Side-chain substitutions in a minibinder against ParE

The binder covers two helices and the short loop between them on ParE, a plasmid stabilization system protein from the Telluria group. This surface mixes small and aliphatic side chains with charged and polar ones. The structures and all effects on binding described here are computed estimates, and none has been measured.

Target sequence: MRLLISRRAACDLDEIAGYIARHNLQRAASFVVELRQQCQALTRMPLAFRARSDVFPGLRICSYQRYLILYRAEGGAVHVLRIAHSARDLRALLQ

Starting binder, 87 residues: NKKKMVRYSIIFALIHLGPGSGFNFLSSKLGDFDEDEFEDIKKKAKNNDKKDIEEILKKLEKIADKLEELKLEDEFNELFEKKVESQ

In the starting design, binder helix 1 lies along the target from C11 to V33. Helices 3 and 4 and the loop residue N48 gather around the target's L25, while helix 5 reaches its R36 and Q37. Every substitution is made in the binder, and each candidate is built on and compared with the current lead, initially the starting design.

Next to the current lead, the H16Y variant is predicted to bind about equally well. Histidine rests against target A29 and S30, whereas the larger tyrosine keeps A29 and exchanges S30 for Q26. The exchange appears roughly neutral, and H16 stays.

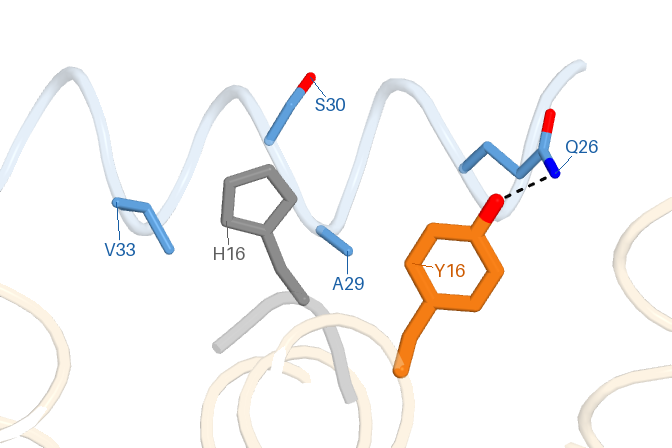
H16Y near target Q26, A29, S30 and V33, with the old side chain in gray, the new one in orange and target residues in blue. Here and below, any dashes link polar atoms that lie close in one sampled model; some don't hold up in repeat predictions, and the text doesn't count them.

Computationally, the binder carrying K46N binds less favorably than the current lead. The lysine in helix 3 lies against target Q26, and the shorter asparagine may not reach as far. The variant has no reliable placement on the target, so this explanation remains an inference. K46 is retained.

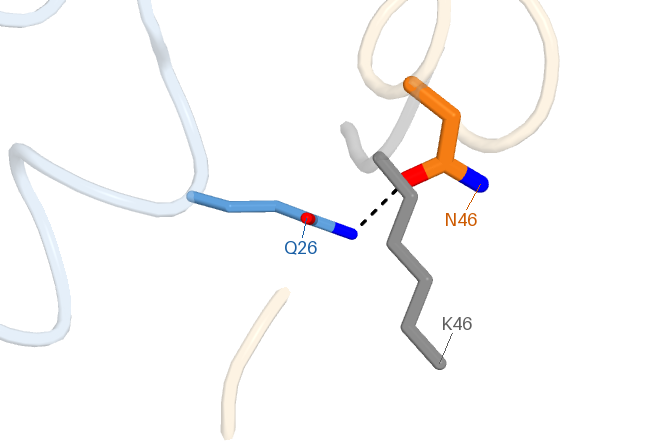
K46N beside target Q26.

Consider S9H+I11L+A13V, which is predicted to improve binding. Serine 9 has a backbone hydrogen bond with target D14 and touches V32, while histidine only grazes V32 and R36. Position 11 goes from no steady contact to a leucine against target L25 and A29, and position 13 loses its contact with V32.

The binder also shifts on the target. Its R7 gains a salt bridge with target D14, its K4 and M5 meet D14 and L13 respectively, and its K2 moves away from the like-charged target R8. Binder V6 leaves target C11, and F12 leaves L25. New nonpolar packing and better charge pairing could explain the gain, but no substitution can be credited alone. This candidate becomes the current lead.

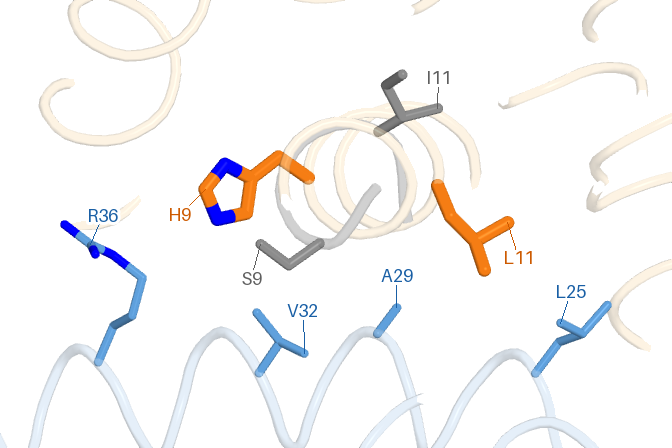
S9H and I11L near target L25, A29, V32 and R36, with the old binder laid onto the new pose.

The set R7L+Y8V+I53T is predicted to underperform the current lead by a wide margin. Leucine cannot reproduce the salt bridge from binder R7 to target D14. Valine is much smaller than the tyrosine covering target A17, A28 and V32, and threonine brings a hydroxyl to where I53 meets target L25. Any of these could matter, and the variant has no dependable pose to distinguish them. The set is dropped.

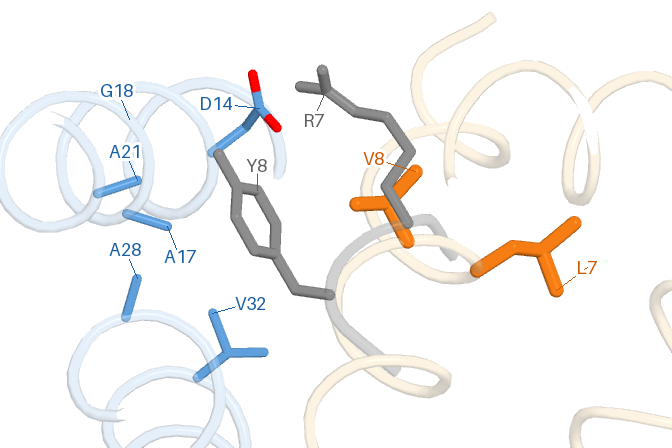
Y8V and R7L laid onto the earlier design's pose, near target D14, A17, G18, A21, A28 and V32.

Against the current lead, H16D+N48Y+V84H is expected to bind far more weakly. In the lead, H16 only brushes target S30 and V84 lies against V33 and Q37. Binder N48 fits beside target H23 and N24 and hydrogen-bonds to the backbone of L25. A bulky tyrosine is unlikely to preserve that arrangement, although the other changes may contribute and the new contacts cannot be assigned. The lead is unchanged.

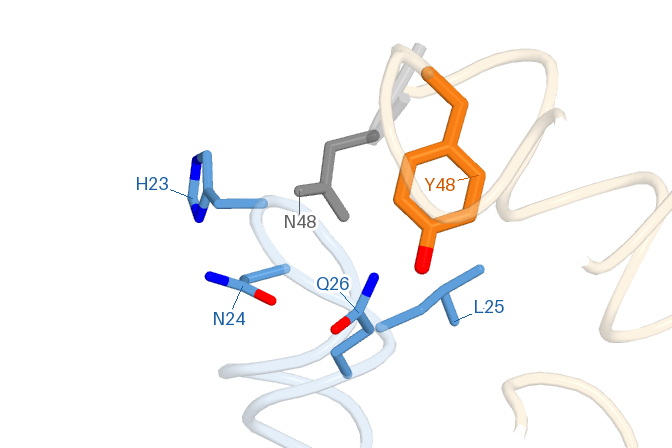
N48Y laid onto the earlier design's pose, beside target H23, N24, L25 and Q26.

In the calculations, the binder carrying I15S+A45L+F80L compares very poorly with the current lead. The original residues touch target Q26, L25 and V33, respectively. The set removes nonpolar surface at positions 15 and 80 and adds bulk at 45, so both gaps and crowding are plausible. No convincing pose emerges, and none of the changes is kept.

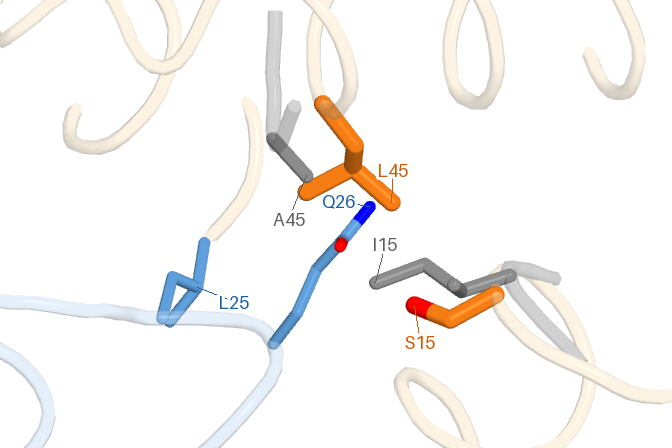
A45L and I15S near target L25 and Q26.

K4H is predicted to weaken binding. Lysine lies against target D14, while histidine touches both D14 and C11, and binder I53 gains a contact with target R22. These added contacts do not explain the decline, and K4 stays in the lead.

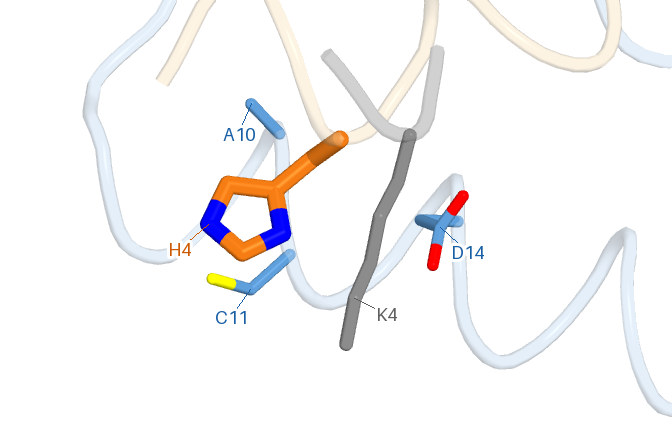
K4H near target A10, C11 and D14.

The substitution L57Y falls far below the current lead in predicted binding. Leucine 57 in helix 4 is part of the nonpolar cluster around target L25. Tyrosine brings a larger, rigid ring and a hydroxyl, which probably fit poorly there, though the variant's position on the target is unresolved. L57 is retained.

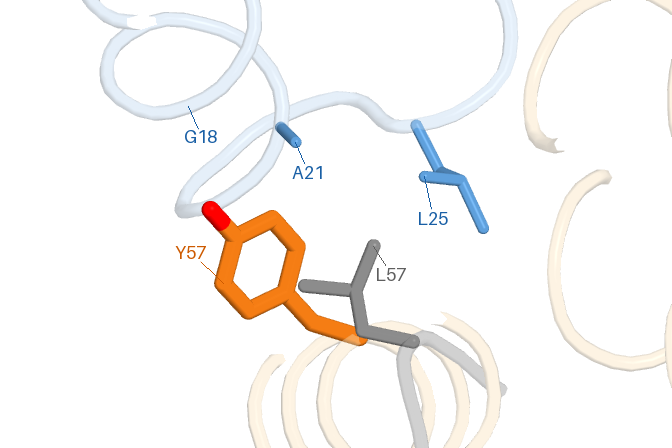
L57Y near target G18, A21 and L25.

Relative to the current lead, the I15L variant is predicted to bind far better. Both isomers lie against target Q26, and with leucine present, binder K46 also touches Q26. Leucine branches farther from the backbone and generally suits a helix better, so it may settle helix 1 and its neighbors around the glutamine. The contacts change little for so large an effect. I15L is carried forward into the new lead.

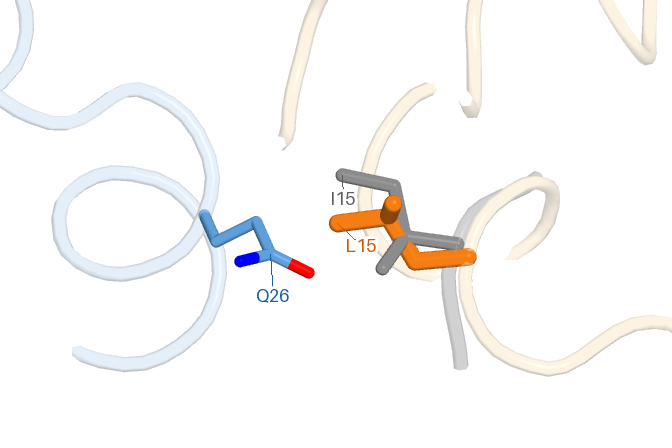
I15L beside target Q26.

Computationally, the binder carrying D34S binds comparably to the current lead. Neither aspartate nor serine at this loop position has a lasting contact with the target, which is consistent with the charge making little difference. D34 stays.

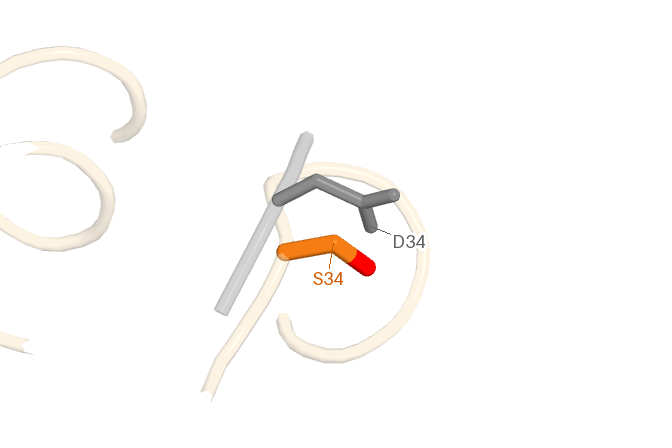
D34S, with no target residue close enough to be drawn.

Consider M5S, which is expected to worsen binding. Methionine extends across target L13, D14 and V32, whereas serine only skims A10 and D14. The loss of a long, flexible nonpolar side chain probably leaves this patch less well covered. M5 is kept.

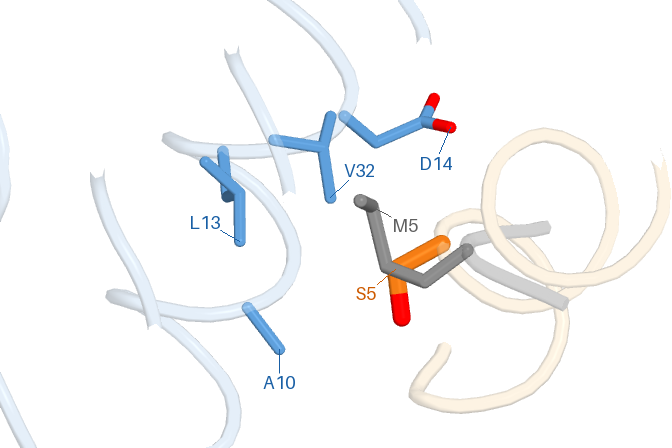
M5S near target A10, L13, D14 and V32.

The set L15Q+K46S+N48D is predicted to trail the current lead by a large margin. It alters both binder residues that touch target Q26, making one polar and the other short. It also replaces N48, the partner of the target L25 backbone, with a charged side chain that normally cannot donate a hydrogen bond. The variant cannot be placed with confidence, and the effects cannot be separated. It is not carried forward.

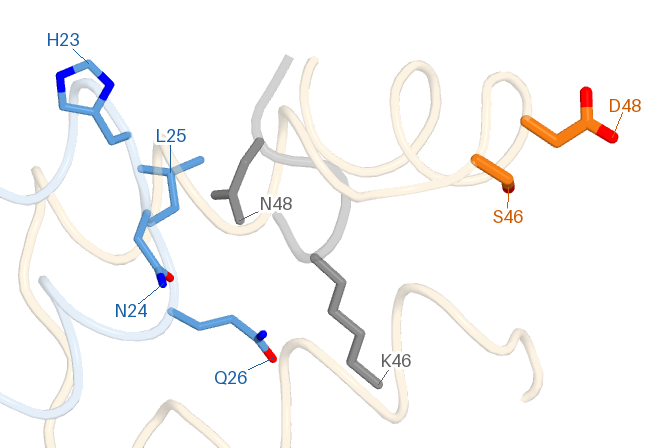
N48D and K46S laid onto the earlier design's pose, beside target H23, N24, L25 and Q26.

Next to the current lead, K4D+L11S+I53L is predicted to bind much worse. Aspartate introduces a negative charge near target D14, and serine removes the leucine covering L25 and A29. I53L reshapes a side chain that touches target A21, H23 and L25. Poorer packing around L25 is one possible cause, but there is no trustworthy pose to confirm it. The lead stands.

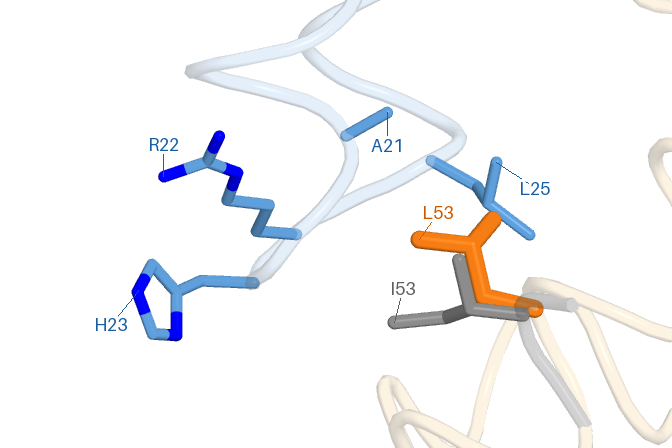
I53L laid onto the earlier design's pose, near target A21, R22, H23 and L25.

As modelled, the binder carrying V84L binds less well than the current lead. Both residues meet target V33 and Q37, but in the variant, binder A45 loses its contact with target L25. The longer leucine may nudge the binder enough to loosen that distant contact. V84 is retained.

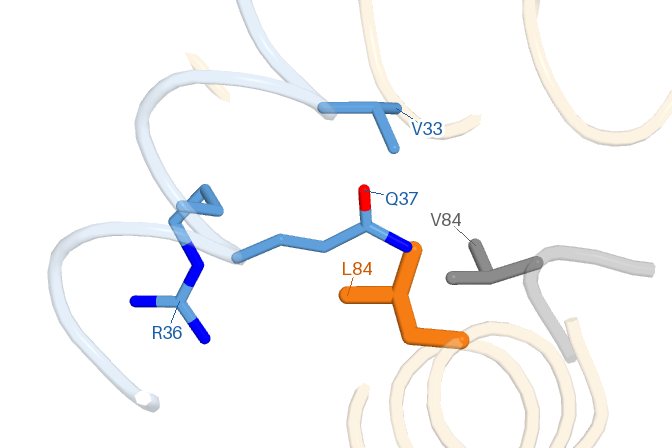
V84L near target V33, R36 and Q37.

R7H+F12Y+L15T is expected to reduce binding sharply. Histidine 7 makes no steady contact, so the salt bridge to target D14 disappears. Tyrosine 12 keeps target A29 and V33 and adds S30, while threonine 15 still touches Q26. The missing salt bridge is the most visible loss, although the new hydroxyl groups and the branched residue at 15 may also be costly. The set is discarded.

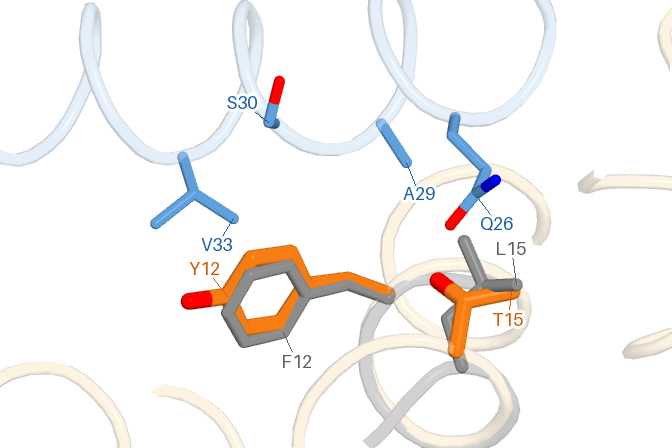
F12Y and L15T near target Q26, A29, S30 and V33.

The set K4E+Y8F+I56V is predicted to outperform the current lead. Phenylalanine 8 keeps the tyrosine's contacts with target A17, A28 and V32 and adds G18 and A21. Without the hydroxyl, the ring may sit more closely on this floor of small residues. Glutamate 4 has only glancing contact with target D14, binder M5 no longer packs against D14, and valine 56 still meets target L25. The ring is a plausible source of the gain, but it is not tested alone. All three substitutions enter the lead.

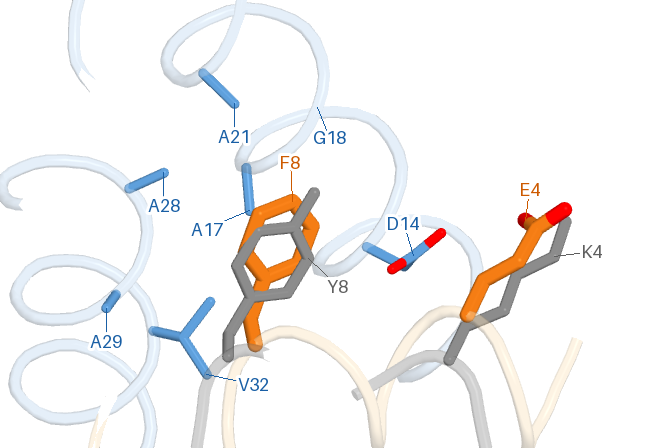
Y8F and K4E near target D14, A17, G18, A21, A28, A29 and V32.

Compared with the current lead, the A45S variant is predicted to bind more weakly. Serine still touches target L25, but binder K46 loses target Q26 and binder M5 loses its backbone hydrogen bond with target D14. A hydroxyl probably suits the nonpolar surroundings of L25 poorly and may disturb the fit elsewhere. A45 stays.

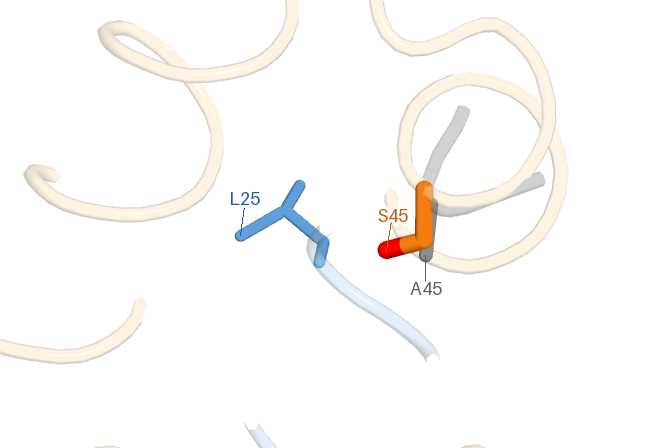
A45S beside target L25.

Computationally, the binder carrying F8L+L11N+F12V fares far worse than the current lead. Leucine 8 touches target D14 and G18, giving up A17, A21, A28 and V32. Asparagine 11 exchanges packing on target L25 and A29 for a hydrogen bond to the L25 backbone, and valine 12 keeps A29 but trades V33 for V32.

The binder shifts, bringing its L15 onto target L25 and its H16 onto A29 and S30. Binder M5 and R7 lose their polar links to target D14, and N48 leaves target H23. The new contacts apparently cannot compensate for these losses and the smaller nonpolar face of helix 1. The lead is unchanged.

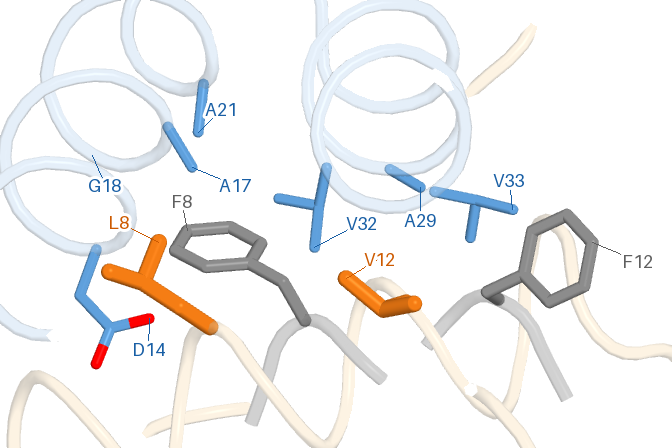
F8L and F12V near target D14, A17, G18, A21, A29, V32 and V33.

Consider E4H+F12H+F80T, which is predicted to weaken binding greatly. Histidine 4 makes fuller contact with target D14 than glutamate does. Histidine 12 keeps A29 and V33 but presents a more polar ring, and threonine 80 loses the phenylalanine's contacts with target V33 and R36. Binder M5 also loses its hydrogen bond with target D14, and K46 leaves Q26. Poorer nonpolar cover of V33 is a reasonable explanation, though histidine at position 4 is also unfavorable in the earlier K4H candidate. The set is not adopted.

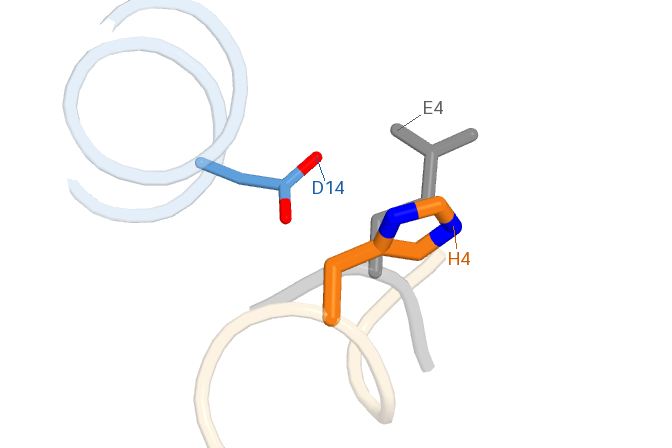
E4H beside target D14.

The best design overall carries K4E+Y8F+S9H+I11L+A13V+I15L+I56V. It is predicted to bind far better than the starting design, and its interface is modelled with confidence.

Final binder: NKKEMVRFHILFVLLHLGPGSGFNFLSSKLGDFDEDEFEDIKKKAKNNDKKDIEEVLKKLEKIADKLEELKLEDEFNELFEKKVESQ

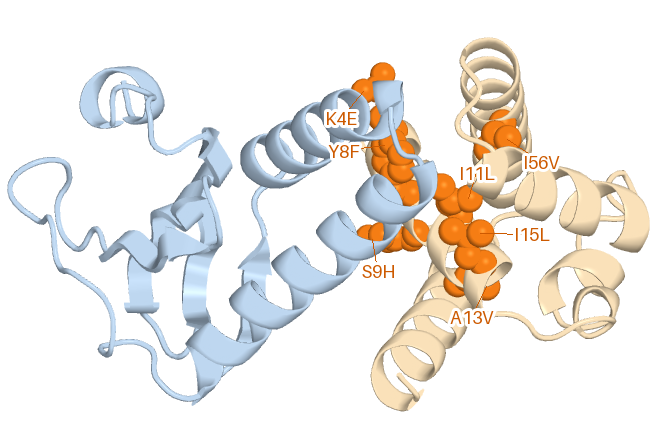
The whole final complex, with the target in pale blue, the binder in pale orange and side chains that differ from the start as orange spheres.

The predictions favor a nonpolar face on binder helix 1. A long side chain at position 5 lies near target A10, F8 covers the small residues from A17 to A28 and reaches V32, and F12 meets A29 and V33. Target L25 is best enclosed by nonpolar residues of modest size, namely binder L11, A45, I53, V56 and L57. Target Q26 is best served by leucine at 15, the clearest gain from a single substitution, and lysine at 46. On helix 5, F80 and a compact V84 cover target V33.

The favored polar links are binder R7 and the M5 backbone hydrogen bond at target D14, N48 at the target L25 backbone, and E81 at target R36. Support for positions 7, 8, 11, 12, 48, 53, 56 and 80 comes from combined substitutions, and E81 is never varied. The single substitutions argue against shortening M5 or K46, enlarging L57 or V84, and placing serine at 45 or histidine at 4, while positions 16 and 34 appear to tolerate the changes tried alone.